Substitutions in a nanobody designed against a Curtobacterium lipoprotein

The target is an LppP/LprE family lipoprotein from Curtobacterium, or possibly one domain of it. The site is an acidic surface formed by loops and a short helical stretch. All structures and binding outcomes here are computed predictions, and none is measured in an assay.

Target sequence: MTETVTAPPSVAASTPTPTPTPTCGPTSGAEAAAAGIAALPLPAGLEDAKWDAANADYSGYDACAPLSWSVVEPEFATAGSPYAILLFHEGRYLGTATAEQYAFEPTIERRSESAVTVTYKFAKAGEPNAAPSGRTTATFTWNDETGRVDMTGDTPPAQ

Starting nanobody: QVQLQESGGGLVQAGGSLRLSCAASGRTDSVSSYGWFRKAPGKEREFVAAINLIEDYIYYADSVKGRFAFSRDNAKNTVYLQMNSLKPEDTAVYYCVARPLRPTRSPGSEGLNYWGQGTQVTVSS

Structure prediction before any mutation:
Amino acid sequence: MTETVTAPPSVAASTPTPTPTPTCGPTSGAEAAAAGIAALPLPAGLEDAKWDAANADYSGYDACAPLSWSVVEPEFATAGSPYAILLFHEGRYLGTATAEQYAFEPTIERRSESAVTVTYKFAKAGEPNAAPSGRTTATFTWNDETGRVDMTGDTPPAQ
Amino acid sequence: QVQLQESGGGLVQAGGSLRLSCAASGRTDSVSSYGWFRKAPGKEREFVAAINLIEDYIYYADSVKGRFAFSRDNAKNTVYLQMNSLKPEDTAVYYCVARPLRPTRSPGSEGLNYWGQGTQVTVSS
Repeated sequence: MTETVTAPPSVAASTPTPTPTPTCGPTSGAEAAAAGIAALPLPAGLEDAKWDAANADYSGYDACAPLSWSVVEPEFATAGSPYAILLFHEGRYLGTATAEQYAFEPTIERRSESAVTVTYKFAKAGEPNAAPSGRTTATFTWNDETGRVDMTGDTPPAQ
Repeated sequence: QVQLQESGGGLVQAGGSLRLSCAASGRTDSVSSYGWFRKAPGKEREFVAAINLIEDYIYYADSVKGRFAFSRDNAKNTVYLQMNSLKPEDTAVYYCVARPLRPTRSPGSEGLNYWGQGTQVTVSS
């Protein structure tokens, strides 16, 4: 067996591979979310309502980021009404962050270009809906290897 | 803030008609939607009809489609609910609601809607 171990190429093909330009979606979150909001199902007991696209919070949308978000609530929502968190990859709508939509407006903080942390609120047993003290956090991360969003942490307990 | 005053309620026989009015005042230039809800004794408050002023559409609860018509007079800052073919199950206090446009999301600004005091509609058999 004739085997020669060569040194790694020290000057091989030094031309860098061009970094692909990221694909960016629509410049507005309203445009990026429109079809997704129109198709978004309403929970039982709210079948006559509509999601309020005009008042949705698009401030978390980023047409170019690996992960960005928007938040939508039904028209005439109350504290007990569901909030849907919409997720985007480079401006492409992915769906909601969770299969169920939870009451009370969440707070959402960007952790990186690919990750956001949601703080959910909930009413503990015996608490009025006007003053929910329960808190839980979940972090959503875009996974380039799977092309999916991974969740860590917890969503609110069943009510 | 927006103030709402309903009028036009009353007692009517089944099959009759009423027209509710809701006059809006205050910061009406920043309202994104107007709606009508109703509350009957022993029932939860339920949606009746709404207009979205930003996306320019009107929608109804299934229980009132074809019988009720929502309209608006921009010049008077007034919305109307024409109620035809009234049934005893339409008996309720009817509330007008205004949803302001929310240009920013900050803690404590969520879910603010402005409600009128309501007007009673009673439909007798």

Numbering is sequential along each chain and follows no antibody scheme. Residues belong to the binder unless marked as the target's. Each mutant is made from the current lead, initially the starting nanobody.

Y34W/I54F alters Y34 in CDR1, which grazes target F76, and I54 in CDR2, which rests on target A54. Predicted affinity falls sharply. No reliable binding pose emerges, so the new contacts are unknown. Either larger side chain may crowd its surroundings.

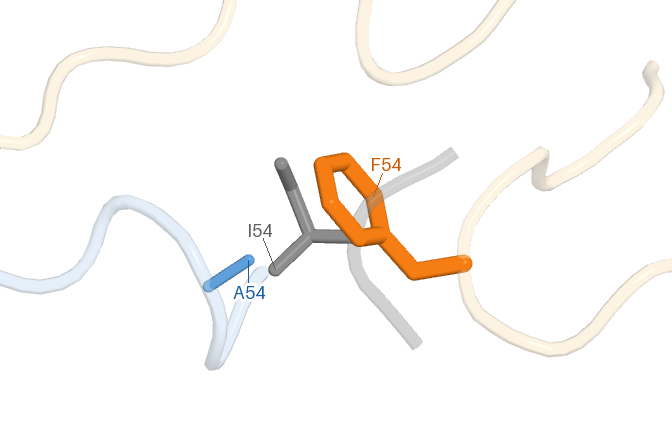
I54F beside target A54, with the old side chain gray, the new one orange and the target blue. Dashes in these pictures mark polar contacts in a single prediction; the text goes by what most predictions agree on, which may be fewer bonds.

Y57F/L101Y removes the hydroxyl of CDR2 Y57, which lies against target K50, and replaces CDR3 L101, at the fringe of target A54 and N55. Against the current lead, it likely loses heavily on binding. It cannot be placed with confidence, and the slight chemical change at 57 and the added bulk at 101 both remain suspects.

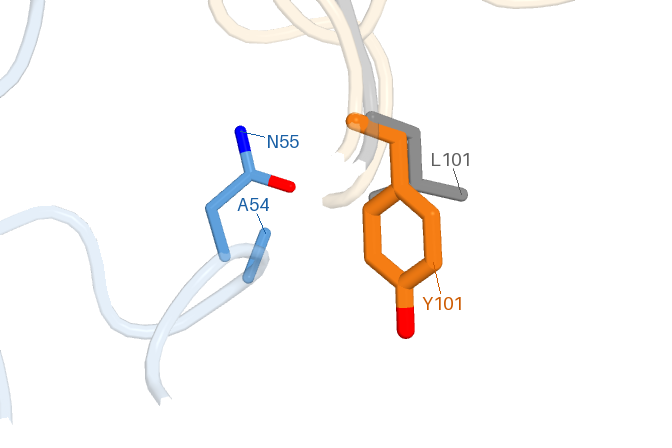
L101Y near target A54 and N55, with the mutant laid onto the earlier pose.

R99A/E110R changes two CDR3 charges. R99 forms salt bridges with target D52 and E73 and touches target E75 and F76, while E110 sits near the like-charged target E105. This variant is predicted to be no different in binding, and the lead stays. A99 keeps only the contact with target F76, and R110 pairs with target E105. Relieving the repulsion may offset the lost bridges.

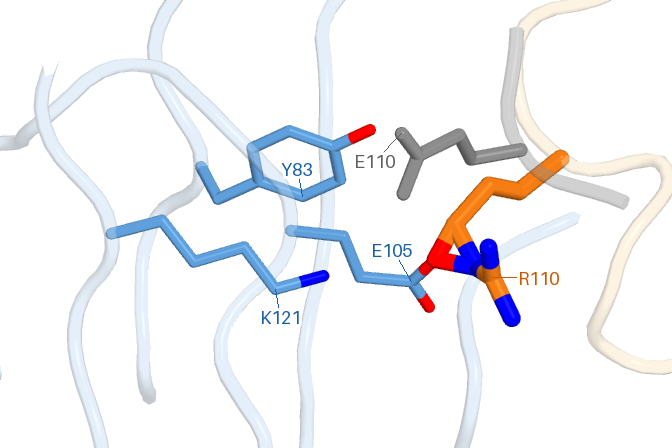
E110R with target Y83, E105 and K121.

In R102L/G111T, also in CDR3, R102 gives up a side chain that bridges to target E73, and G111 lies at the edge of target E73 and A77. The prediction classes the pair as affinity-reducing. L102 keeps the backbone hydrogen bond to target N55, and T111 hydrogen-bonds to target E73. That neutral bond probably makes a poor replacement for the ion pair.

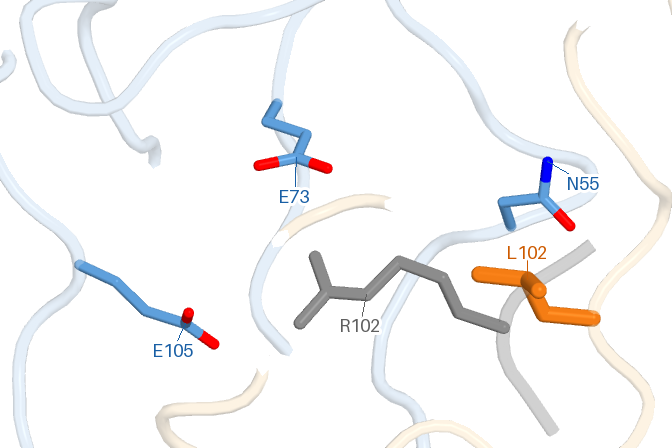
R102L with target N55, E73 and E105.

V97F/N113W enlarges two CDR3 residues that touch target F76, with N113 also hydrogen-bonding to the backbone of target A77. The nanobody is now expected to bind far less readily. No dependable pose is found, possibly because the added rings take up the space that the target's phenylalanine needs.

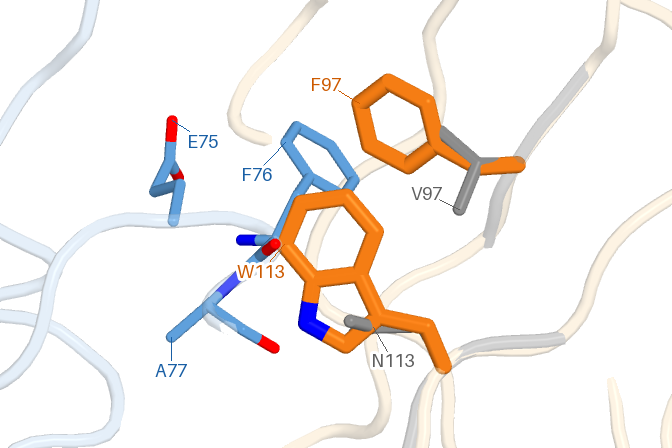
V97F and N113W around target E75, F76 and A77, with the mutant laid onto the earlier pose.

S32K/T104D replaces CDR1 S32, hydrogen-bonded to target N55, and CDR3 T104, which has no stable target contact. The variant is predicted to bind better and becomes the current lead. K32 forms salt bridges with target D52 and E75 and lies along target A54 and N55, although R99 loses some packing there. D104 stays out of contact, so the lysine's reach to the carboxylates is the likelier cause, though it is not tested alone.

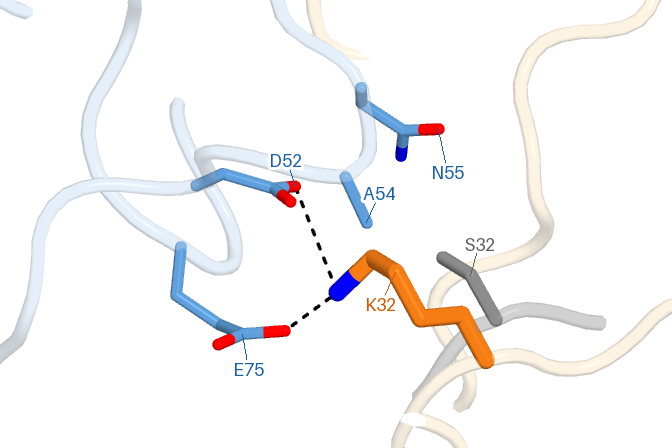
S32K with target D52, A54, N55 and E75.

S33Y/R102N changes CDR1 S33, which hydrogen-bonds to target E75 and touches target F76, and R102, which in this lead bridges to target E73 and E105. The pair greatly lowers predicted affinity. The model settles on no trustworthy pose. Tyrosine may be too large beside target F76, and asparagine lacks the charge that suits the glutamates.

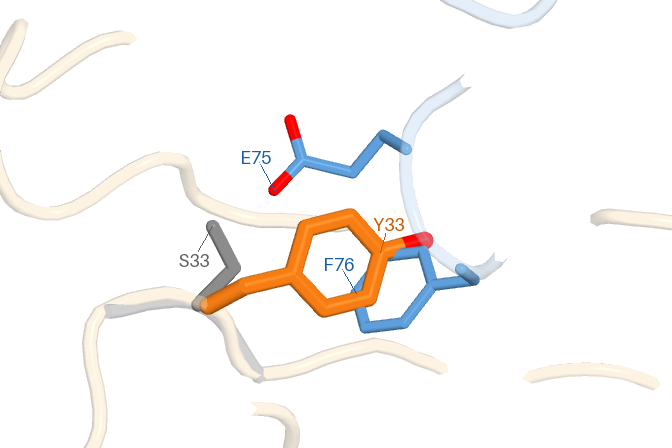
S33Y near target E75 and F76, with the mutant laid onto the earlier pose.

P100L/P103T removes two CDR3 prolines, of which P100 makes a backbone hydrogen bond to target N55 and P103 makes no lasting contact. It likely wins on binding and takes over as the current lead. L100 keeps that bond, and T103 remains off the target. Elsewhere, E110 gains contact with target T78 and A79, while R102 and R105 lose their bridges to target E105. These contacts do not clearly explain the gain, which may reflect a loop freer to settle.

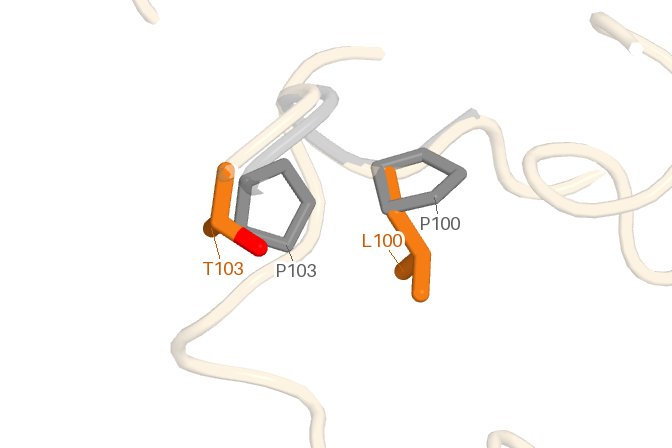
P100L and P103T, with no target residue close enough to be drawn.

G35S/Y59M/L101Y alters CDR1 G35, just brushing target F76, CDR2 Y59, set against target A49 and K50, and the peripheral L101. The variant is a much weaker predicted binder than the current lead. The pose shifts, and M59 now meets target D48 and A49. K32 and S33 lose their polar links to target E75, and Y57 leaves target K50. This displacement plausibly accounts for the drop, but no single substitution can be blamed.

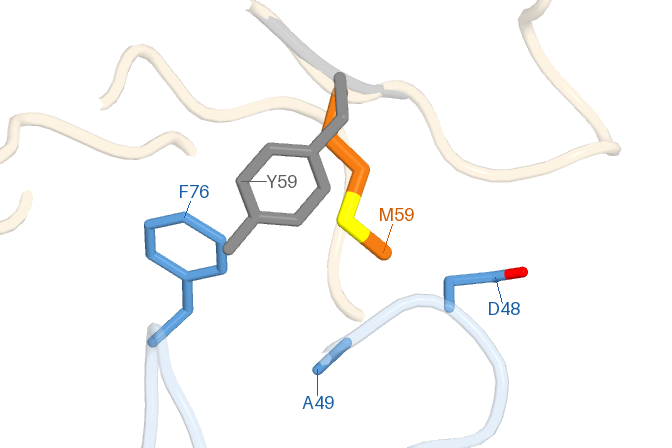
Y59M with target D48, A49 and F76, with the old binder laid onto the new pose.

S33T/Y34I puts β-branched residues in place of S33, in contact with target E75 and F76, and Y34, at the margin of target F76. The pair is predicted to be strongly affinity-reducing. No credible pose results. Threonine keeps a hydroxyl, so its extra methyl group or the loss of the Y34 ring may be the difficulty.

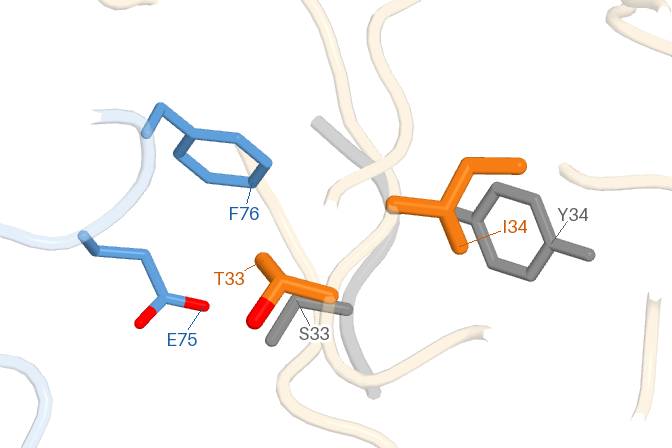
S33T and Y34I near target E75 and F76, with the mutant laid onto the earlier pose.

E55G/Y57V shortens two CDR2 residues, E55 close to target A53 and Y57 against target K50. In the model, the nanobody binds far less readily. Its placement is too uncertain to assign contacts. Valine may cover the target lysine poorly, and glycine may loosen the loop.

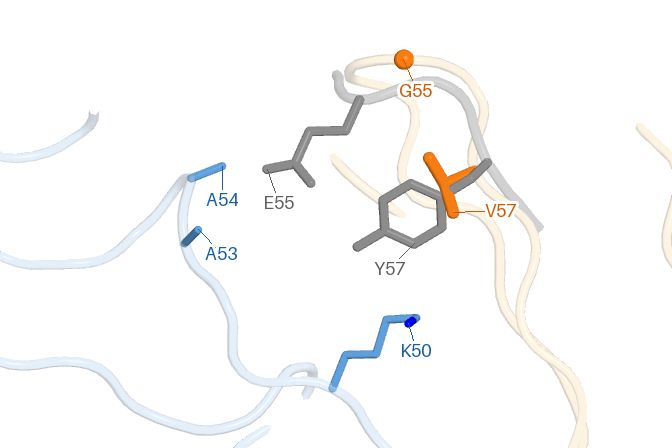
E55G and Y57V near target K50, A53 and A54, with the mutant laid onto the earlier pose.

L101F/G108H adds rings in CDR3, where L101 skims target A54 and N55 and G108 skims target E105. The variant is predicted to bind about as well, leaving the lead unchanged. Both new residues remain marginal to the interface. Since phenylalanine is tolerated here, bulk alone seems not to explain the losses in the L101Y mutants.

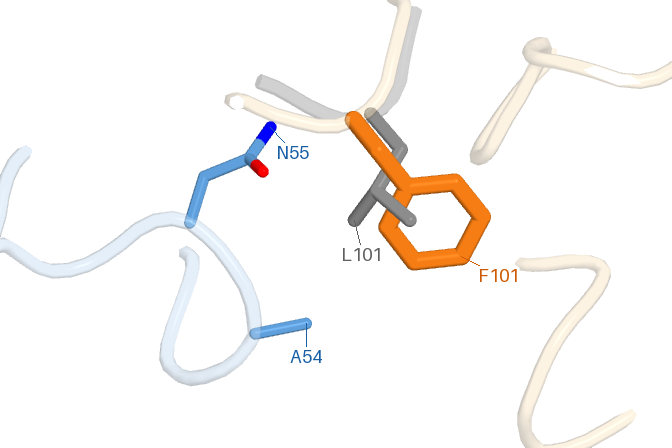
L101F beside target A54 and N55.

S33A/P107R/G108P removes the S33 hydroxyl that bonds to target E75 and changes two CDR3 residues at the edge of target E105. It raises predicted affinity and becomes the current lead. A33 fits against target E75 and F76, Y59 hydrogen-bonds to target E75, and R102 regains its bridge to target E105. R107 and P108 make no persistent contact, so they may act through loop shape or overall charge. Credit cannot be divided, but small size at 33 appears to matter more than a hydroxyl.

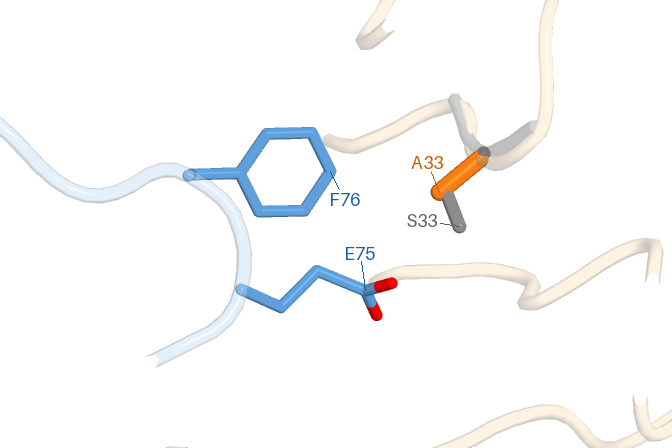
S33A with target E75 and F76.

K32Y/R102T/R105H replaces three basic residues. K32 bridges to target D52 and E75, R102 to target E73 and E105, and CDR3 R105 to target D57, E73 and E105. Against the current lead, it likely loses on binding. Y32 hydrogen-bonds to target D52, T102 keeps its backbone bond to target N55, and H105 touches target D57. None retains a salt bridge, which probably explains the decline on so acidic a surface.

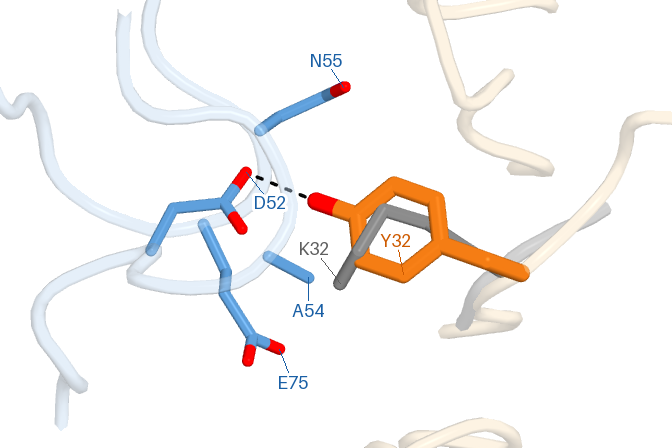
K32Y with target D52, A54, N55 and E75.

S109V/E110D/L112D changes CDR3 where S109 hydrogen-bonds to target E73, E110 rests on target T78 and A79, and L112 lies near target N55. The variant is a weaker predicted binder than the current lead. V109 meets target A77, T78 and Y83, but the shorter D110 makes only glancing contact and D112 none that holds. The new packing apparently fails to repay the lost interactions and added negative charge.

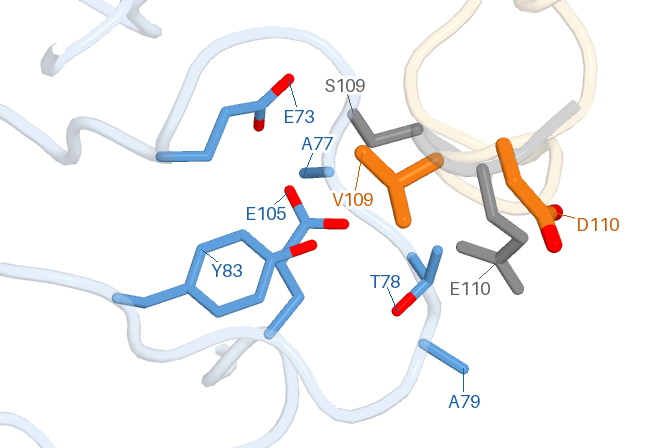
S109V and E110D with target E73, A77, T78, A79, Y83 and E105.

The best design carries S32K/S33A/P100L/P103T/T104D/P107R/G108P. It is predicted to bind far better than the starting nanobody, with a confidently modelled interface.

Final sequence: QVQLQESGGGLVQAGGSLRLSCAASGRTDSVKAYGWFRKAPGKEREFVAAINLIEDYIYYADSVKGRFAFSRDNAKNTVYLQMNSLKPEDTAVYYCVARLLRTDRSRPSEGLNYWGQGTQVTVSS

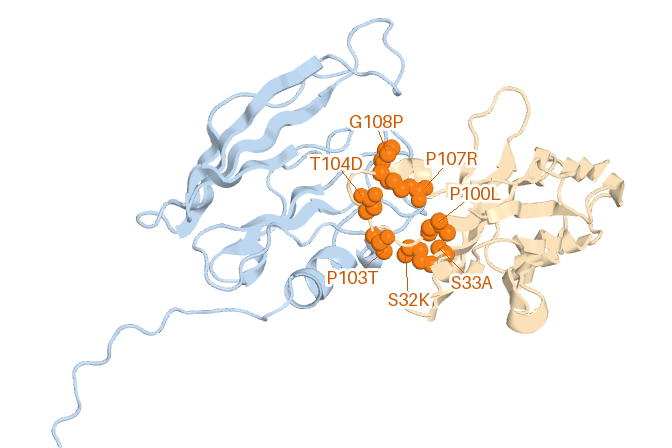
The final complex, with the target pale blue, the binder pale orange and side chains that differ from the start as orange spheres.

The predictions favor long, positively charged side chains facing the target's acids: K32 at target D52 and E75, R99 at target D52 and E73, and R102 and R105 at target E73 and E105. Every mutant lacking R102 fares worse, whereas loss of R99 is tolerated alongside E110R. The backbone at 100 and 102 holds target N55, and prolines at 100 and 103 are dispensable.

Around target F76, the predictions favor a small residue at 33, with F37, A50, V97 and N113 completing the pocket. In CDR2, Y57 and Y59 cover target K50, and N52 and Y59 hydrogen-bond to target E75. Although each is tested only in combination, the changes to avoid appear to be added bulk around target F76, replacement of Y34, Y57 or Y59, and loss of positive charge opposite the target's carboxylates without compensation.